Nanobody substitutions against a Streptomyces DUF4440 protein

The target is a DUF4440 domain-containing protein from Streptomyces: MGSLFDEDAMFVPGPGQEPVYGREGIKEALKPYLASPGTFEMGAASVHQNGDLAMVQVPWRITSEDGTLEGKSVEVMKRTSEGDWVYIIENPYGV

The starting binder is this nanobody, numbered sequentially like the target: EVQLVESGGGVVQPGGSLRLSCVASRIDFGGGMTAWYRQTPGNQRDWLATIVGDSFIDYADSVKGRFTVSRDNAKNTVYLQMNSLRPEDTALYYCRDKRYDYWGQGTLVTVSS

All structures and effects on binding are computed predictions, not measurements.

Round 1. The starting binder is the first template. Its Asp28 grazes target Phe40 and Met42, Met33 rests on target Met77 and Tyr87, and Phe56 covers target Val47, Gln49, Met77 and Trp85. What does D28M+M33W+F56T do to affinity?

Prediction: It lowers it sharply, and no reliable pose emerges. Tryptophan may crowd the methionine's site, while threonine is probably too small to replace the ring.

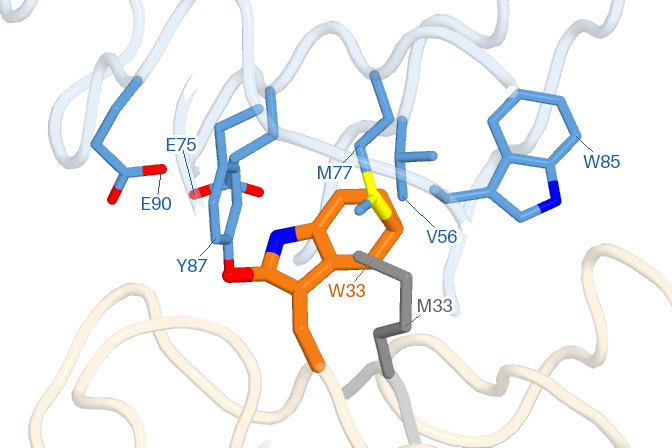
M33W near target Met77, Trp85 and Tyr87, with the old side chain gray, the new one orange and target residues blue. In every panel, a dashed line is a polar contact in that particular model; the text follows the consensus of the predictions, so the two can differ.

Round 2. Binder Asp28 grazes target Phe40 and Met42, Thr50 meets target Trp85, Gly53 brushes target Ala45, and Asp101 touches target Leu4. Judge D28E+T50L+G53Y+D101E: does binding drop?

Prediction: Yes, it drops. The pose shifts, with binder Tyr53 reaching target Met42, Ala45, Val56 and Val58, and binder Glu101 pairing with target Lys27. These additions may not repay the rearrangement.

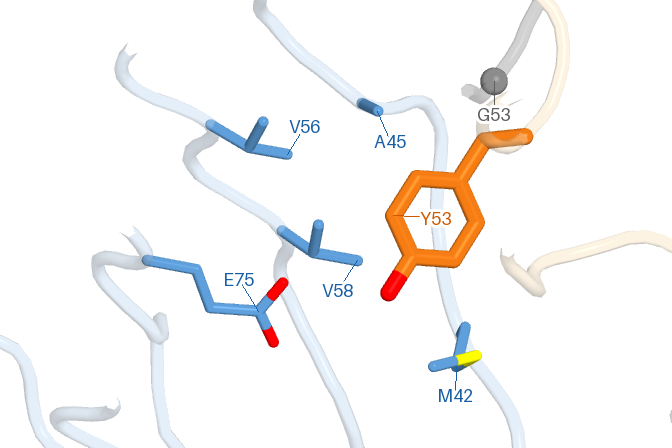
G53Y beside target Met42, Ala45, Val56 and Val58.

Round 3. Binder Asp54 and Ile57 make no lasting contact, while Tyr100 lies against target Leu34 and Phe40. Does D54E+I57Q+Y100D disrupt association?

Prediction: No, association is promoted, and this variant becomes the template. In a shifted pose, binder Asp100 hydrogen-bonds to target Ser3, and binder Arg26 to the backbone of target Gly38. These polar links may help, although the other two substitutions, still without steady contacts, could act indirectly.

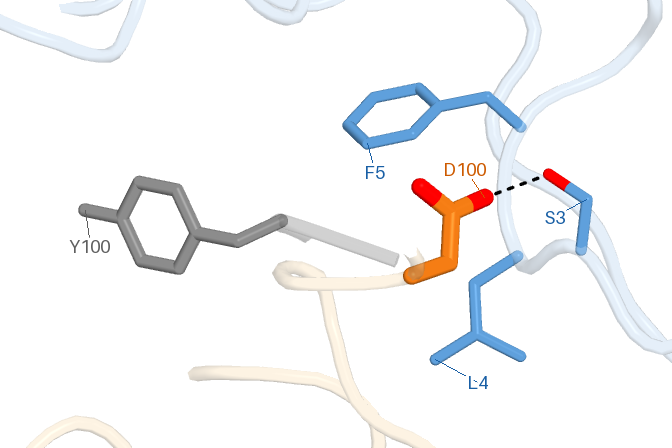
Y100D near target Ser3, Leu4 and Phe5, with the old binder laid onto the new pose.

Round 4. Binder Phe29 has no steady partner, while Gly31 and Gly32 skim the target around Met42 and Tyr87. How does F29L+G31I+G32W change affinity?

Prediction: It lowers it. Binder Ile31 meets target Phe40 and Met42, and binder Trp32 meets target Leu4 and Leu34. The pose moves and binder Val52 leaves target Val47, so the added bulk may displace existing packing.

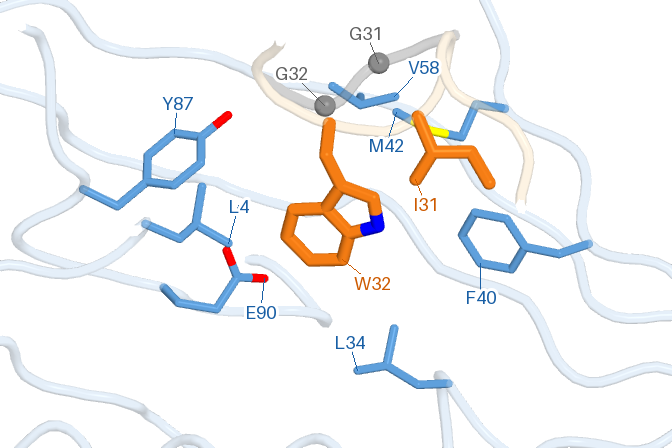
G31I+G32W among target Leu4, Leu34, Phe40 and Met42.

Round 5. Binder Ile27 brushes target Phe40, Gly53 brushes target Ala45, and Arg96 hydrogen-bonds to the backbone of target Gly2. Judge I27W+G53W+R96K: does binding fall?

Prediction: No, it holds about steady, and the template stays. Binder Lys96 preserves the hydrogen bond, Trp27 finds no partner, and Trp53 settles against target Met42, Ala45 and Val58. Losses elsewhere may offset that new packing.

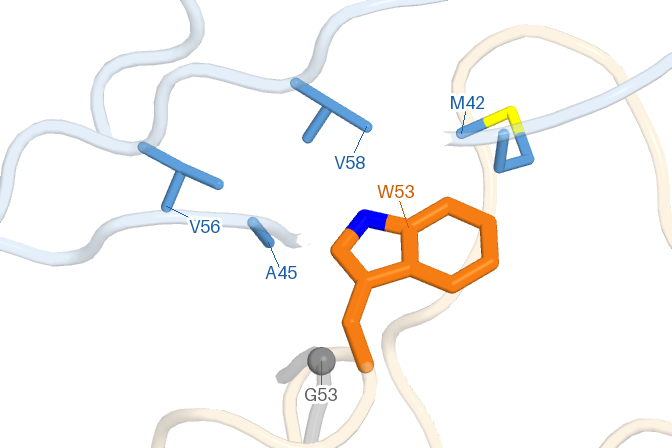
G53W against target Met42, Ala45 and Val58.

Round 6. Binder Arg26 bonds to the backbone of target Gly38, and Gly31 skims the area around target Ala45. Binder Val52 and Phe56 share target Val47 and Met77. Does R26G+G31D+V52S+F56L disrupt association?

Prediction: Yes, severely, leaving no dependable pose. Shrinking two neighboring hydrophobic side chains probably leaves their shared patch poorly covered.

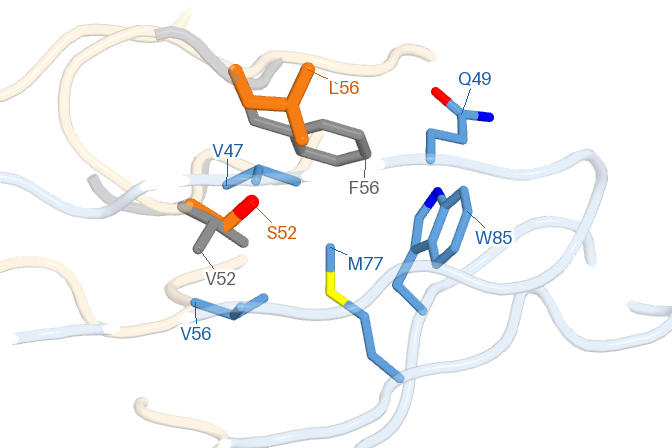
V52S+F56L near target Val47, Met77 and Trp85, laid onto the template's pose.

Round 7. Binder Arg26 holds target Gly38, and Gly30 grazes target Met42, Gly43 and Ala45. Binder Asp58 forms a salt bridge with target Arg79 and a hydrogen bond with target Trp85. What happens to affinity with R26K+G30R+D58Y?

Prediction: It falls steeply, and the binder cannot be placed with confidence. Tyrosine lacks the charge to pair with target Arg79, one plausible cause.

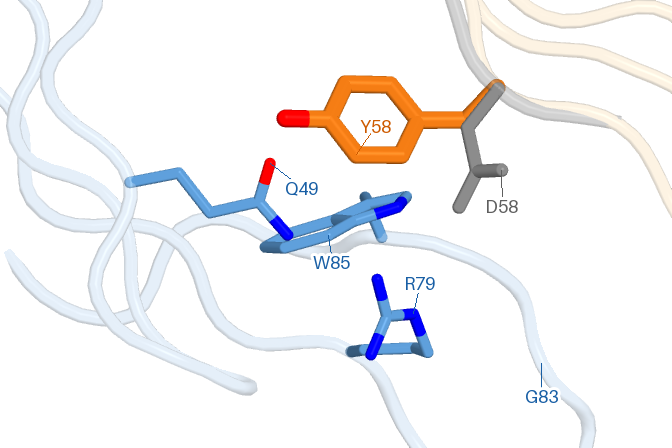
D58Y near target Arg79 and Trp85, laid onto the template's pose.

Round 8. Binder Thr50 and Phe56 both rest on target Trp85, with Phe56 also on target Val47 and Met77. Binder Arg96 bonds to target Gly2. Judge T50S+F56P+R96P: does binding drop?

Prediction: Yes, it drops a long way. Neither proline keeps a steady contact, binder Ser50 only grazes the target, and binder Asp58 loses its hydrogen bond to target Trp85. Proline may also distort the binder's backbone.

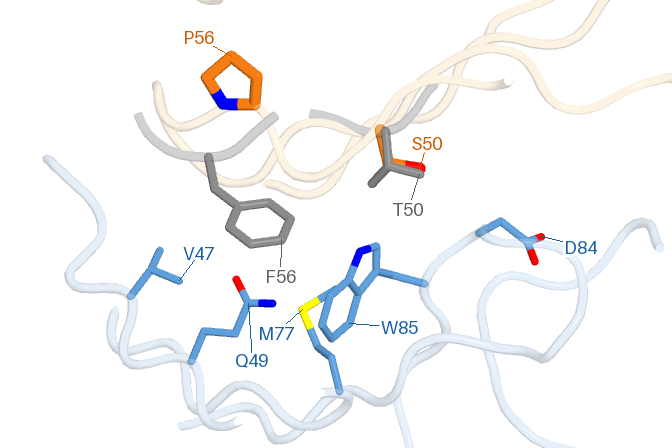
T50S+F56P near target Val47, Met77 and Trp85.

Round 9. Binder Thr50 touches target Trp85, Gly53 brushes target Ala45, and Phe56 spans target Val47, Met77 and Trp85. Does T50K+G53M+F56L disrupt association?

Prediction: Yes, heavily, with no trustworthy pose. Lysine may put a charge into a hydrophobic spot, and leucine lacks phenylalanine's broad, flat face.

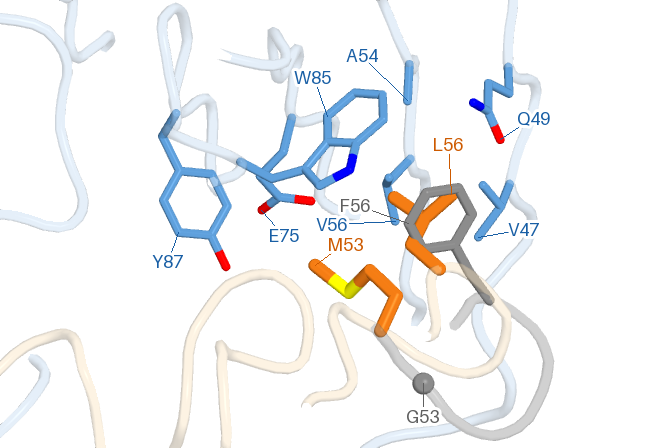
G53M+F56L near target Val47, Val56 and Trp85.

Round 10. Binder Arg26 bonds to target Gly38, and Gly53 brushes target Ala45. Binder Met33 nestles among target Leu4, Met77, Trp85 and Tyr87. What does R26E+M33Y+G53S do to affinity?

Prediction: It lowers it greatly, and the pose is uncertain. As in round 1, a rigid ring may fit badly where flexible methionine sat, though the charge reversal could also matter.

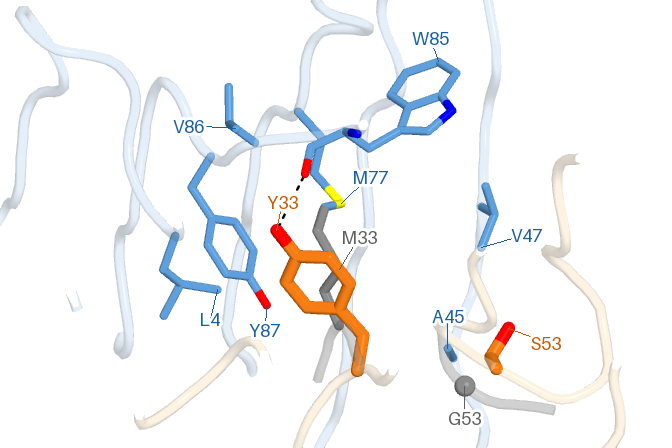
M33Y+G53S near target Ala45, Met77, Trp85 and Tyr87.

Round 11. Binder Gly31 skims the area around target Ala45, Arg99 leans on target Leu34, and Asp100 hydrogen-bonds to target Ser3. Judge G31L+R99W+D100E: does binding decline?

Prediction: Yes, it declines. In a shifted pose, binder Leu31 reaches target Leu30 and Tyr87, and binder Trp99 lies on target Leu4, Leu30 and Leu34. The Ser3 bond goes and binder Met33 leaves target Met77, so new packing again seems to cost established contacts.

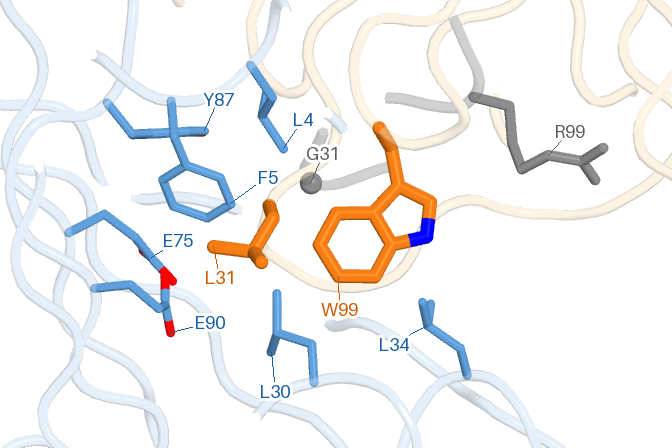
G31L+R99W near target Leu4, Leu30, Leu34 and Tyr87, with the old binder laid onto the new pose.

Round 12. Binder Ala35 grazes target Leu4, and Val52 meets target Val47, Val56 and Met77. Binder Asp58 pairs with target Arg79, and Asp101 with target Lys27. Does A35G+V52I+D58E+D101G disrupt association?

Prediction: Yes, association weakens. Binder Glu58 keeps the aspartate's links to target Arg79 and Trp85. Likelier causes are the lost Lys27 salt bridge and the departure of binder Ile52 and Phe56 from target Met77.

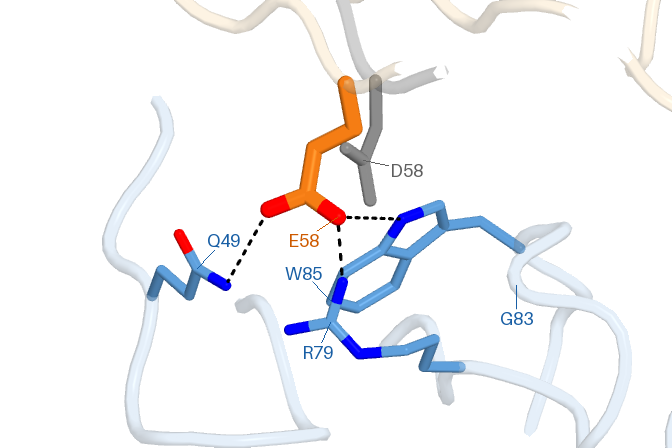
D58E beside target Arg79 and Trp85.

Round 13. Binder Asp28 grazes target Phe40 and Met42, Gly31 skims the area around target Ala45, Ser55 has no steady partner, and Asp100 bonds to target Ser3. How does D28T+G31D+S55T+D100Y change affinity?

Prediction: It raises it, making this the template. The pose shifts, and binder Asp31 rests on target Ala44 and Ala45, hydrogen-bonding to the latter's backbone. The restored binder Tyr100 meets target Leu34, and binder Tyr37 and Trp47 regain contacts with target Asp84. Neither threonine makes steady contact. Asp31 may help anchor its loop, but it also appeared in round 6, so context matters.

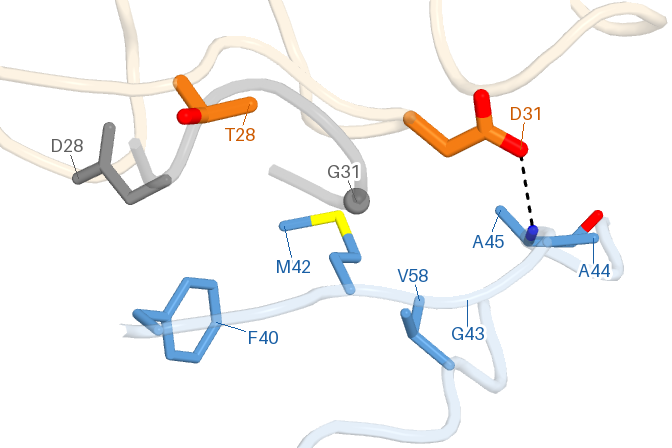
D28T+G31D near target Met42, Ala44 and Ala45.

Round 14. Binder Gly53 brushes target Ala45, and Asp101 touches target Leu4. Binder Phe56 covers target Val47, Gln49, Met77 and Trp85, while Asp58 engages target Arg79 and Trp85. Judge G53R+F56N+D58T+D101Y: does binding drop?

Prediction: Yes, drastically, and no convincing pose remains. Removing both the ring and the acid probably undoes the grip around target Trp85.

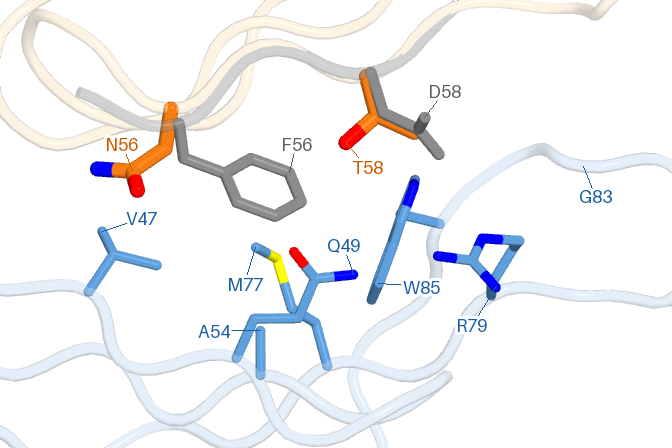
F56N+D58T near target Met77, Arg79 and Trp85, laid onto the template's pose.

Round 15. Binder Met33 and Phe56 share target Met77, and Asp58 pairs with target Arg79. Binder Lys98 pairs with target Asp84 and bonds to the backbone of target Trp85. Does M33W+F56H+D58R+K98V disrupt association?

Prediction: Yes, profoundly, without a credible pose. Neither salt bridge can form, and binder Arg58 would likely repel target Arg79.

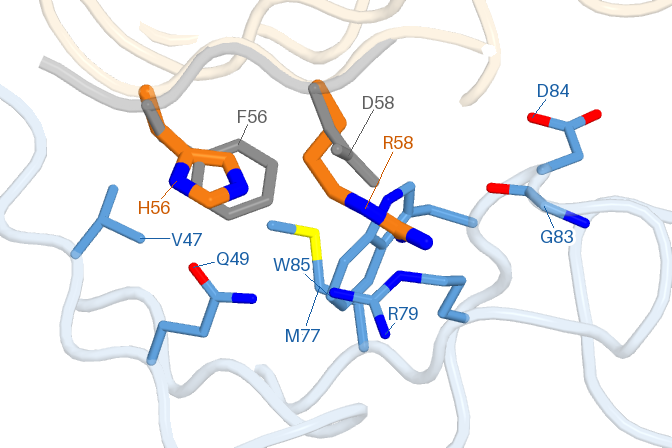
F56H+D58R near target Met77, Arg79 and Trp85, laid onto the template's pose.

Round 16. Binder Gly30 grazes target Met42, while Phe56 and Asp58 both lean on target Trp85, beside target Met77 and Arg79 respectively. What does G30K+F56A+D58S do to affinity?

Prediction: It lowers it sharply, with no reliable pose. Alanine probably leaves the hydrophobic patch bare, and serine cannot supply the negative charge.

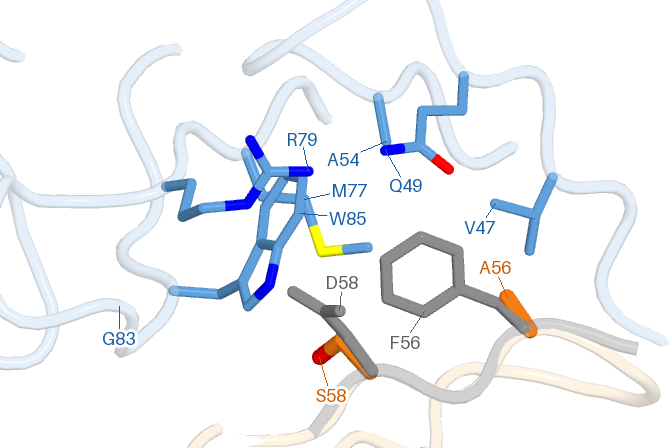
F56A+D58S near target Val47, Arg79 and Trp85, laid onto the template's pose.

The best design comes from round 13 and is predicted to bind far better than the start, with a confidently modelled interface. It carries D28T+G31D+D54E+S55T+I57Q, with binder position 100 back to tyrosine: EVQLVESGGGVVQPGGSLRLSCVASRITFGDGMTAWYRQTPGNQRDWLATIVGETFQDYADSVKGRFTVSRDNAKNTVYLQMNSLRPEDTALYYCRDKRYDYWGQGTLVTVSS

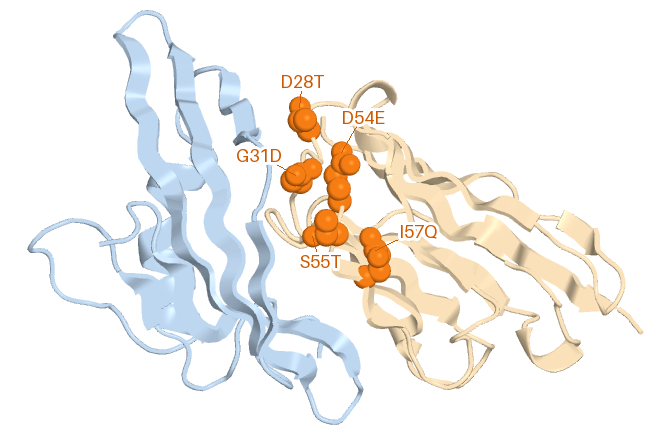
The final complex, with the target pale blue, the binder pale orange and side chains that differ from the start as orange spheres.

The predictions favor hydrophobic cover for target Val47, Met77, Trp85 and Tyr87, supplied by binder Phe56, flexible Met33 and compact Thr50 and Val52. Around it they favor complementary charges: an acid at binder position 58 for target Arg79, and binder Lys98 for target Asp84, which also takes hydrogen bonds from binder Tyr37 and Trp47. At the edges, binder Asp31 suits the backbone of target Ala45, and binder Arg99 and Tyr100 cover target Phe40, Met42 and Leu34.

They disfavor replacing binder Phe56, removing the charge at 58, putting rings at 33 and placing bulky hydrophobic residues at 31. Since every round combines substitutions, these preferences are inferred from recurring patterns, and extra contacts alone do not promise better predicted binding.